The starting design is a 118-residue nanobody directed at a bacterial YCII-related domain-containing protein. It meets a surface of helices and loops with all three complementarity-determining regions (CDRs) and part of its framework.

Target sequence: MSKKYVMWGSYCDQVLEKRTPHRQDHLDNLQALKNNGQLITIGPTQNLQKVFAVYVADTEAEARSLIEADPYWQHQIWTEYEIYEWVQVF

Starting nanobody: QVQLVESGGGLVQAGGSLRLSCAASGFTISGRWMAWFRRAPGKEREFVAAILGGDDRTFYTDSVKGRFTISRDHAKNTVSLQMNSLRPEDTAVYYCATELYGQLKMYWGQGTRVTVSA

Computed backbone of the complex, before any changes:
Amino acid sequence: MSKKYVMWGSYCDQVLEKRTPHRQDHLDNLQALKNNGQLITIGPTQNLQKVFAVYVADTEAEARSLIEADPYWQHQIWTEYEIYEWVQVF
Amino acid sequence: QVQLVESGGGLVQAGGSLRLSCAASGFTISGRWMAWFRRAPGKEREFVAAILGGDDRTFYTDSVKGRFTISRDHAKNTVSLQMNSLRPEDTAVYYCATELYGQLKMYWGQGTRVTVSA
Repeated sequence: MSKKYVMWGSYCDQVLEKRTPHRQDHLDNLQALKNNGQLITIGPTQNLQKVFAVYVADTEAEARSLIEADPYWQHQIWTEYEIYEWVQVF
Repeated sequence: QVQLVESGGGLVQAGGSLRLSCAASGFTISGRWMAWFRRAPGKEREFVAAILGGDDRTFYTDSVKGRFTISRDHAKNTVSLQMNSLRPEDTAVYYCATELYGQLKMYWGQGTRVTVSA
């Protein structure tokens, strides 16, 4: 594990309805990433407009692959994102 | 000690109205999303309506738009679902739901039964 990447993403409209058939697969993917040391933290904003996450990867391309393999990306629950290499201080 | 308790269900004729209430305890609903789901016999739970944190935007499944209104009372820590122009296909057990920070699990009430007769 060499680098950390911040994801700042957007949820689709009607997220609570549209995510329903994909939520368990999403959670299973997150748990697997967490167990493998590839995900440090993830969560939505209270208004469910945005998601913040920190991934662990050797390259930005690898971090993007982790994000885009997620069921929420695959099923357009997440509609766009920004990614930034991140330096953790605390 | 997080608890959601639904009330207000009952038997009503088609075209009638009911108002459901969800009392929350163990947390404040202010700033959090709250939602109603329903489960008809033989079906999985389906989304009905939500009110989101921050801006209190509301969302509805297509079959209830214009007939149902979700709202919340921050002082009473309750969420309500006003259901108008009820149809037999609205017959279901209605559940109040949310997610809390740091948990991967949705919280559900026990449900309140709504039966709409033709």

Every structure and outcome here comes from computation, not experiment. Residues are numbered sequentially along each chain, not by an antibody scheme.

In CDR1, Trp33 rests against the target's Leu16 and Leu48, and Gly31 makes a backbone hydrogen bond to target Gln46. Phe47, Phe59, Tyr60 and Thr61 of the binder cover the target's Gln14, Leu16 and Glu17. In CDR3, Glu99 forms salt bridges with target Arg19 and Arg23, while Leu104 and Met106 also meet Arg23. Each trial mutates the incumbent, the best design so far.

## Trial 1: positions 53 and 99

Glycine 53 to histidine, with glutamate 99 to aspartate, gives a large predicted loss. Gly53 only grazes target Gln46 and Asn47, whereas Glu99 bridges both target arginines. The variant has no reliable pose. Aspartate's shorter reach or histidine's bulk could be responsible.

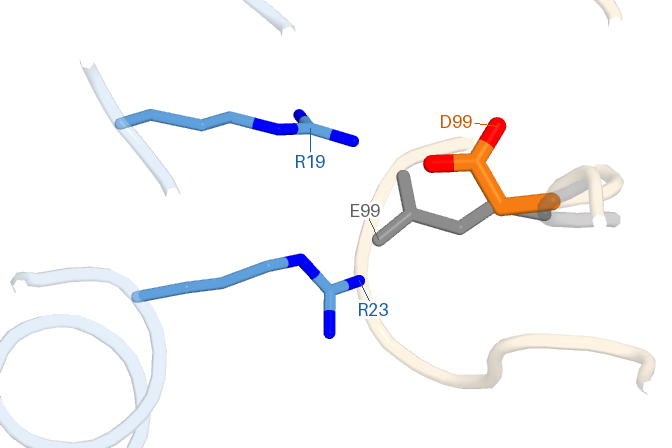
Glutamate 99 to aspartate near target Arg19 and Arg23, with the old side chain gray, the new one orange and target residues blue. Each close-up shows one of several predicted models, with close polar atoms joined by dashes; the text follows the consensus of the predictions, so the two can differ.

## Trial 2: positions 33 and 101

Tryptophan 33 to isoleucine, with tyrosine 101 to glutamate, is computed to be strongly unfavorable. Tyr101 merely brushes target Pro44 and Gln46, but Trp33 spans two target leucines. The variant cannot be placed with confidence, perhaps because isoleucine offers much less surface than an indole ring.

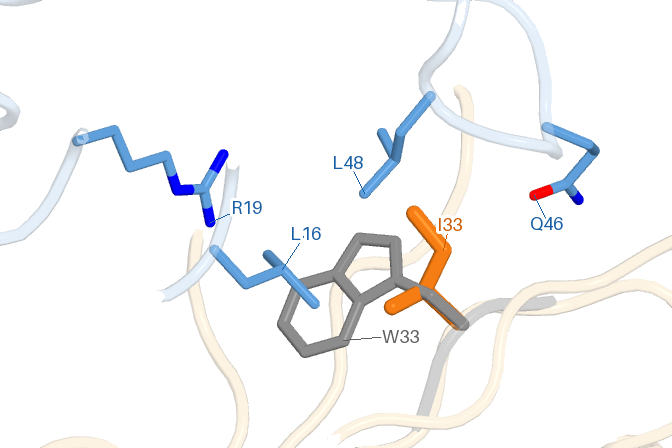
Tryptophan 33 to isoleucine, overlaid on the incumbent's pose, near target Leu16, Arg19, Gln46 and Leu48.

## Trial 3: positions 33 and 57

Pairing tryptophan 33 to isoleucine with arginine 57 to lysine also brings a large predicted loss. Arg57 lies at the edge of contact with target Gln49, and lysine preserves its charge. The pose is again uncertain, so suspicion falls on the shared isoleucine, although it is not tested alone.

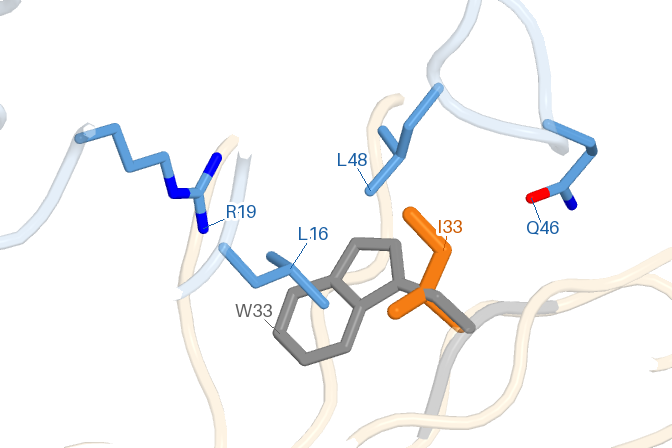
Tryptophan 33 to isoleucine in this variant, laid onto the incumbent's pose beside target Leu16 and Leu48.

## Trial 4: positions 105 and 106

Lysine 105 to tryptophan and methionine 106 to alanine are together computed to be highly unfavorable. Met106 lies against target Arg23, which Lys105 scarcely reaches. No dependable pose emerges. Alanine may give up that packing, while tryptophan may be hard to accommodate next door.

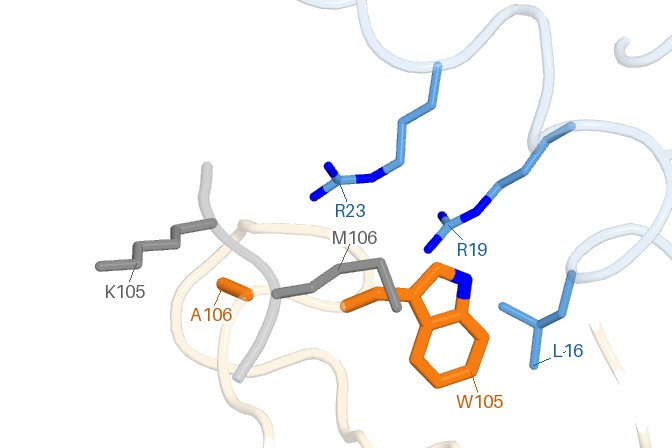
Methionine 106 to alanine and lysine 105 to tryptophan, overlaid on the incumbent's pose, with target Leu16, Arg19 and Arg23.

## Trial 5: positions 32 and 101

Arginine 32 to tyrosine, with tyrosine 101 to glutamate, is computed to be neutral. Tyr32 grazes target Gln46 as the arginine does, and Glu101 gives up contacts that are already faint. This tolerance of Glu101 further implicates the isoleucine in trial 2.

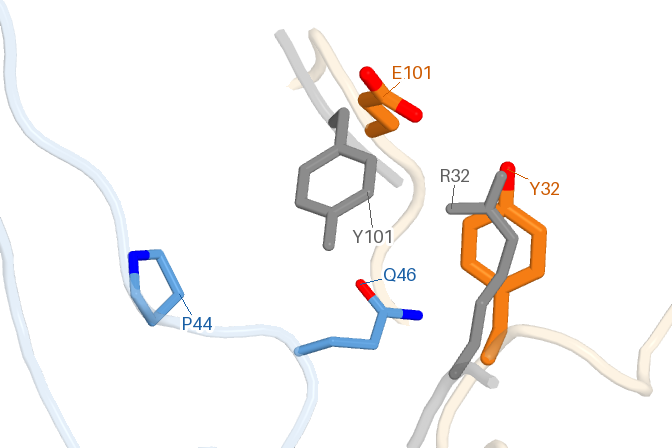
Tyrosine 101 to glutamate and arginine 32 to tyrosine, with target Pro44 and Gln46.

## Trial 6: position 99

Glutamate 99 to valine alone produces a large predicted loss. Valine cannot form the salt bridges to target Arg19 and Arg23, and the binder's placement becomes uncertain. A branched, nonpolar side chain seems poorly suited to this polar spot.

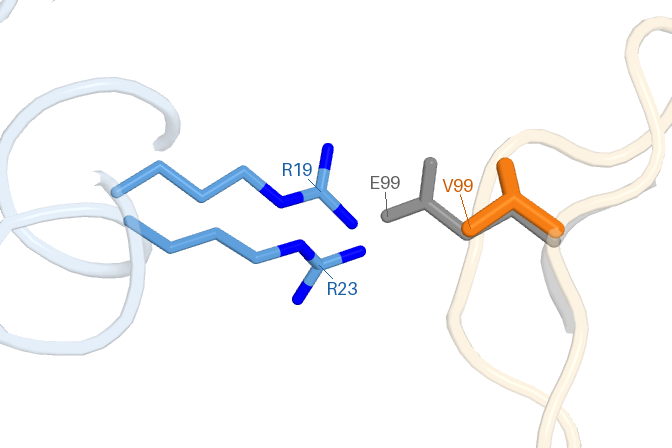
Glutamate 99 to valine, laid onto the incumbent's pose beside target Arg19 and Arg23.

## Trial 7: positions 32 and 105

With arginine 32 to tyrosine and lysine 105 to arginine, the prediction is essentially unchanged. The two positions keep their marginal contacts with target Gln46 and Arg23, respectively. The starting design remains the incumbent.

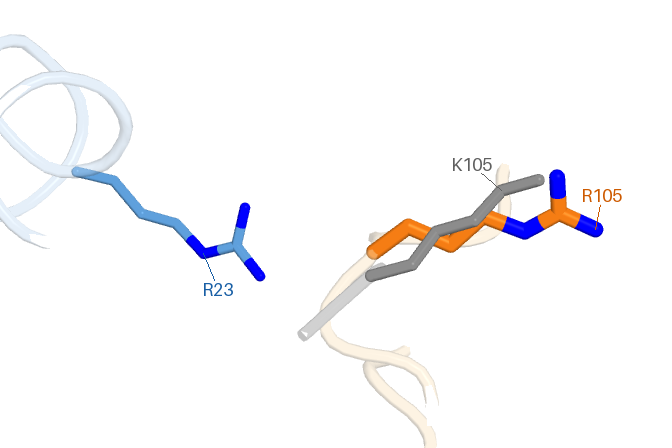
Lysine 105 to arginine beside target Arg23.

## Trial 8: positions 33 and 106

Tryptophan 33 to leucine, with methionine 106 to glutamate, is computed to be unfavorable. Both original residues supply packing, Trp33 on the target leucines and Met106 on target Arg23, and the variant lacks a trustworthy pose. Leucine may, like isoleucine, be too small, but the two mutations cannot be separated.

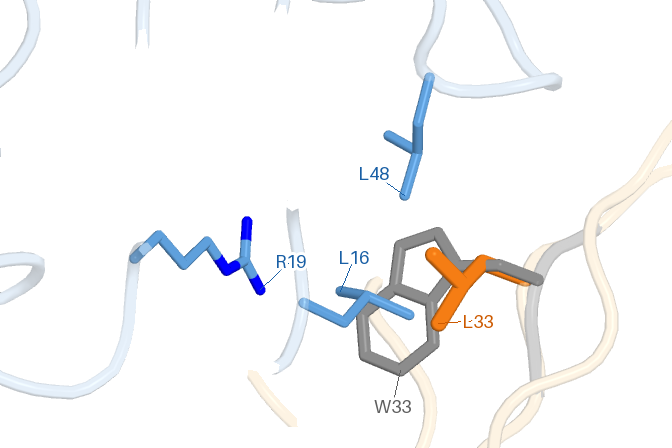
Tryptophan 33 to leucine, overlaid on the incumbent's pose, with target Leu16, Arg19 and Leu48.

## Trial 9: positions 53 and 57

Glycine 53 to leucine, with arginine 57 to tyrosine, yields neither a predicted gain nor a loss. Leu53 turns a glancing contact with target Gln46 and Asn47 into packing, while Tyr57 loses touch with target Gln49. Added contact need not improve a design, and neither mutation is kept.

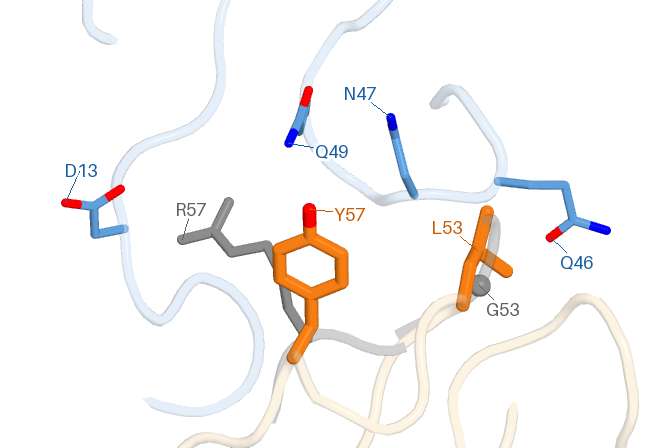
Glycine 53 to leucine and arginine 57 to tyrosine, with target Asp13, Gln46, Asn47 and Gln49.

## Trial 10: position 106

Methionine 106 to aspartate gives a large predicted gain. Where methionine simply leans on target Arg23, aspartate forms a salt bridge, suggesting that negative charge suits this basic patch. New packing appears elsewhere too: binder Phe37, Leu52 and Leu104 meet target Thr20, Asn47 and Leu30, respectively. This variant becomes the incumbent.

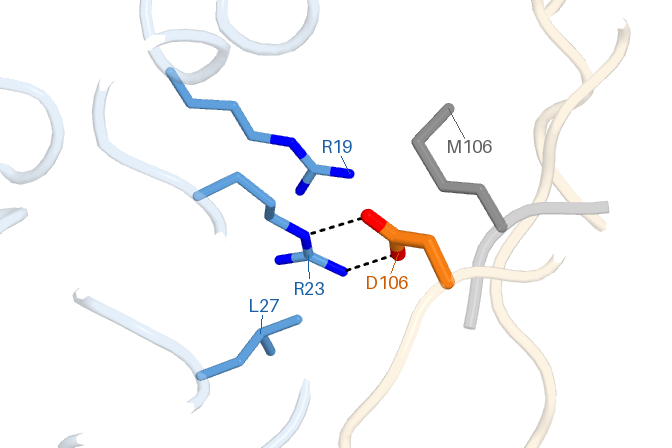
Methionine 106 to aspartate, with target Arg19, Arg23 and Leu27.

## Trial 11: positions 53 and 105

Glycine 53 to serine, with lysine 105 to isoleucine, is computed to be strongly unfavorable. Position 53 stays marginal near target Gln46, and position 105 loses a faint contact with target Leu27, which explains little. The cost may be indirect: binder Leu52 comes away from target Asn47 and Leu48, and binder Leu104 trades target Leu30 for Leu27.

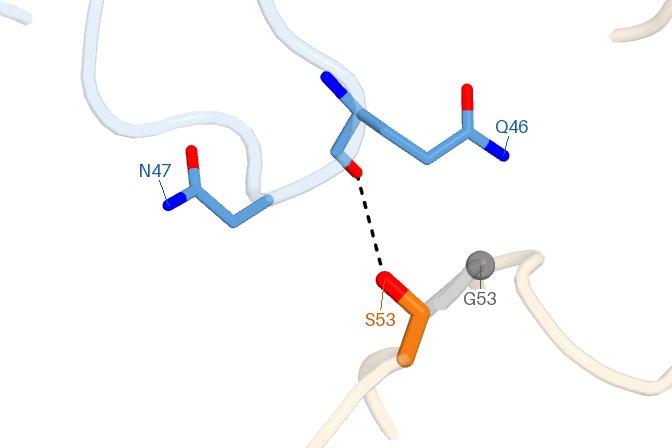
Glycine 53 to serine beside target Gln46 and Asn47.

## Trial 12: positions 99 and 104

Glutamate 99 to lysine and leucine 104 to glycine combine for a large predicted loss. In the incumbent, Glu99 pairs with target Arg23, and Leu104 covers target Leu30 and Gln31. The variant sits differently, with Lys99 at target Leu33 and Gln38, and Gly104 making a backbone hydrogen bond to target Asn35. Charge repulsion and lost packing are both plausible causes.

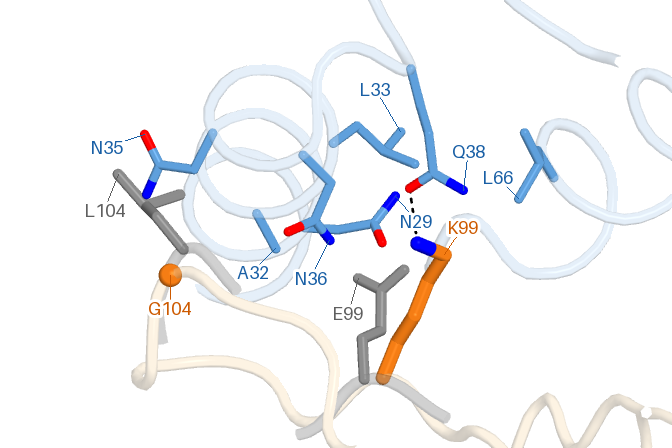
Glutamate 99 to lysine and leucine 104 to glycine, with the old binder laid onto the new pose near target Leu33, Asn35 and Gln38.

## Trial 13: position 99

Glutamate 99 to tyrosine is computed to be highly unfavorable. Tyrosine cannot keep the salt bridge to target Arg23, and no convincing pose remains. Its ring may be too bulky for this site.

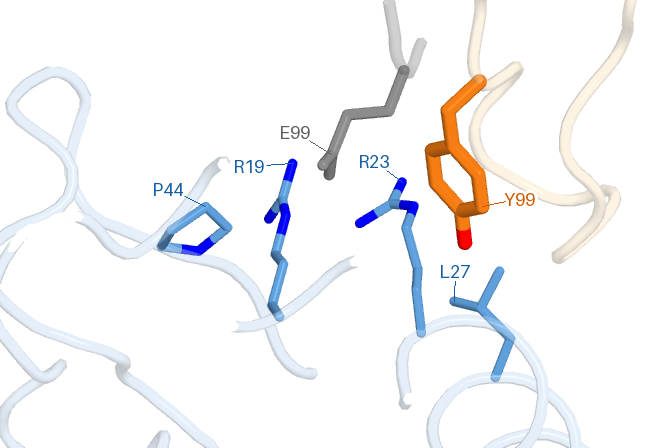
Glutamate 99 to tyrosine, with target Arg19, Arg23, Leu27 and Pro44.

## Trial 14: position 52

Leucine 52 to valine brings a predicted gain. Both side chains nestle against target Asn47 and Leu48, so the contacts do not explain the difference; the smaller one may simply fit more easily. Val52 joins Asp106 in the incumbent.

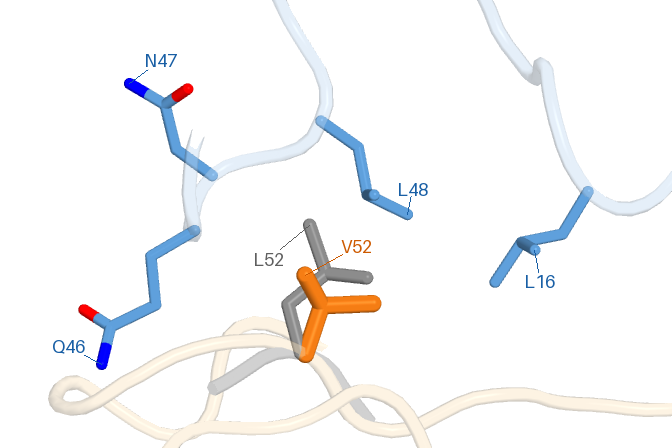
Leucine 52 to valine, with target Leu16, Gln46, Asn47 and Leu48.

## Trial 15: position 52

For valine 52 to serine, the predicted loss is large. Serine holds no lasting contact where valine meets target Asn47 and Leu48. The position appears to need nonpolar surface, which a small hydroxyl-bearing side chain cannot supply.

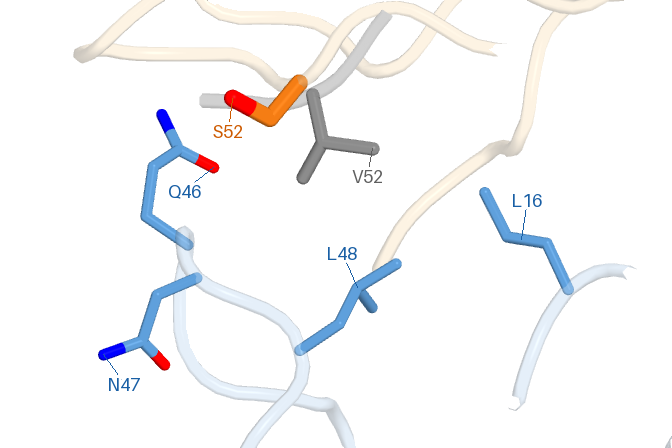
Valine 52 to serine, with target Leu16, Gln46, Asn47 and Leu48.

## Trial 16: position 106

Aspartate 106 to glutamate is computed to be unfavorable. The longer acid bridges target Arg19 as well as Arg23, and some contacts form elsewhere. However, binder Gly31, Phe37 and Leu104 lose their holds on target Gln46, Thr20 and Gln31, respectively. The extra length may shift the interface at a cost that outweighs the added salt bridge.

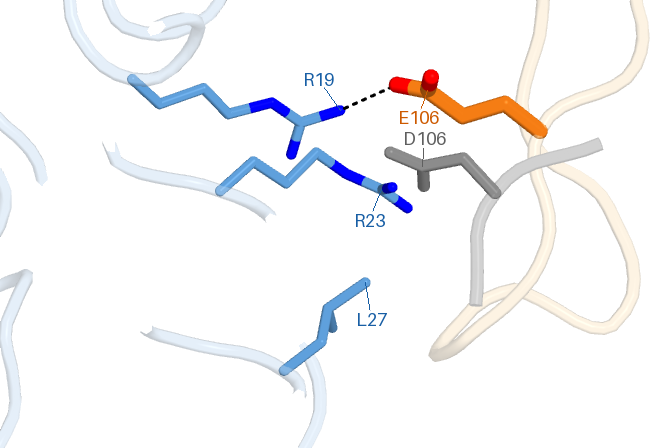
Aspartate 106 to glutamate, with target Arg19, Arg23 and Leu27.

## Trial 17: position 52

Valine 52 to lysine leads to a large predicted loss. Valine's packing against target Asn47 and Leu48 gives way to an unresolved pose. A long, charged side chain is probably difficult to bury here.

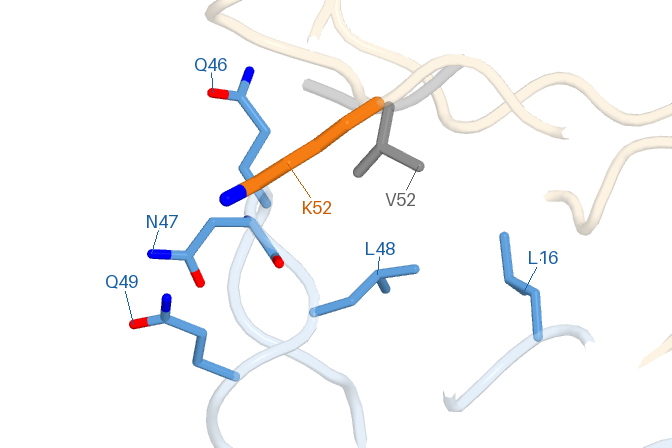
Valine 52 to lysine, overlaid on the incumbent's pose, near target Asn47, Leu48 and Gln49.

## Trial 18: positions 59 and 105

Phenylalanine 59 to asparagine, with lysine 105 to tryptophan, is computed to be strongly unfavorable. The original residues only skim target Gln14 and Leu27, respectively, so their contacts do not explain why the variant cannot be reliably placed. Trp105 also appears in trial 4, but neither trial isolates it.

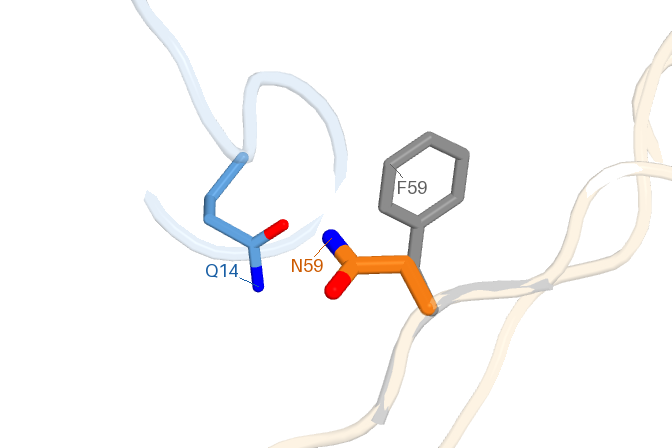
Phenylalanine 59 to asparagine, laid onto the incumbent's pose beside target Gln14.

## Trial 19: positions 54 and 99

Glycine 54 to lysine, with glutamate 99 to glutamine, is computed to be favorable. Position 54 loses its faint contact with target Gln46, and Gln99 exchanges the salt bridge for a light touch on target Arg23 and Pro44. Binder Gly31 and Phe37 release target Gln46 and Thr20, but binder Arg32, Trp33 and Tyr101 now engage Gln46. That rearrangement may underlie the gain, though neither mutation can be credited alone. Glutamine resembles glutamate in size and polarity, which may matter more than charge once Asp106 is present. Both mutations are kept.

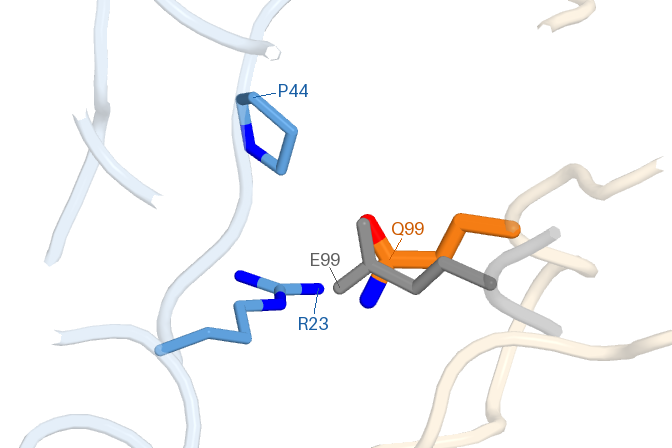
Glutamate 99 to glutamine, with target Arg23 and Pro44.

## The resulting design

The best design carries Val52, Lys54, Gln99 and Asp106, and represents a large predicted gain over the start, with a confidently modelled interface.

Final nanobody: QVQLVESGGGLVQAGGSLRLSCAASGFTISGRWMAWFRRAPGKEREFVAAIVGKDDRTFYTDSVKGRFTISRDHAKNTVSLQMNSLRPEDTAVYYCATQLYGQLKDYWGQGTRVTVSA

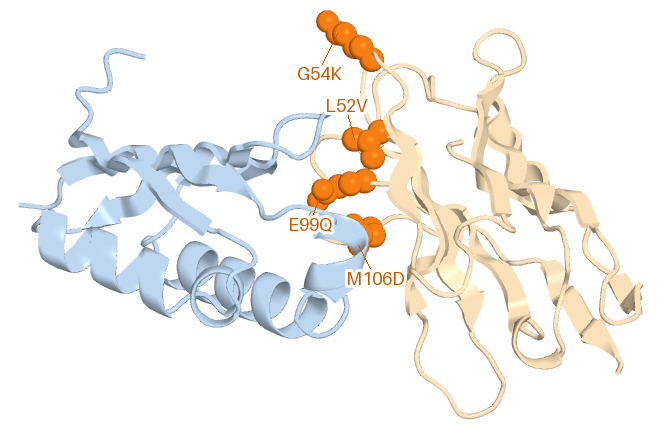
The final complex, with the target pale blue, the binder pale orange and side chains that differ from the start as orange spheres.

The predictions favor a short acid at binder position 106, facing target Arg19 and Arg23, and a compact hydrophobic residue at 52, against target Asn47 and Leu48. They favor keeping Trp33 across target Leu16 and Leu48, and Leu104 against target Leu27, Leu30 and Gln31, though that evidence comes from paired mutations. Binder Arg32, Trp33 and Tyr101 surround target Gln46, while binder Phe47, Phe59, Tyr60 and Thr61 hold the target's Gln14, Leu16 and Glu17.

At binder position 99, the predictions favor glutamate or, alongside Lys54 and Asp106, glutamine. They argue against valine or tyrosine there, serine or lysine at 52, and lengthening the acid at 106. Less certainly, they also disfavor aspartate or lysine at 99, aliphatic replacements for Trp33, and bulky hydrophobic residues at 105.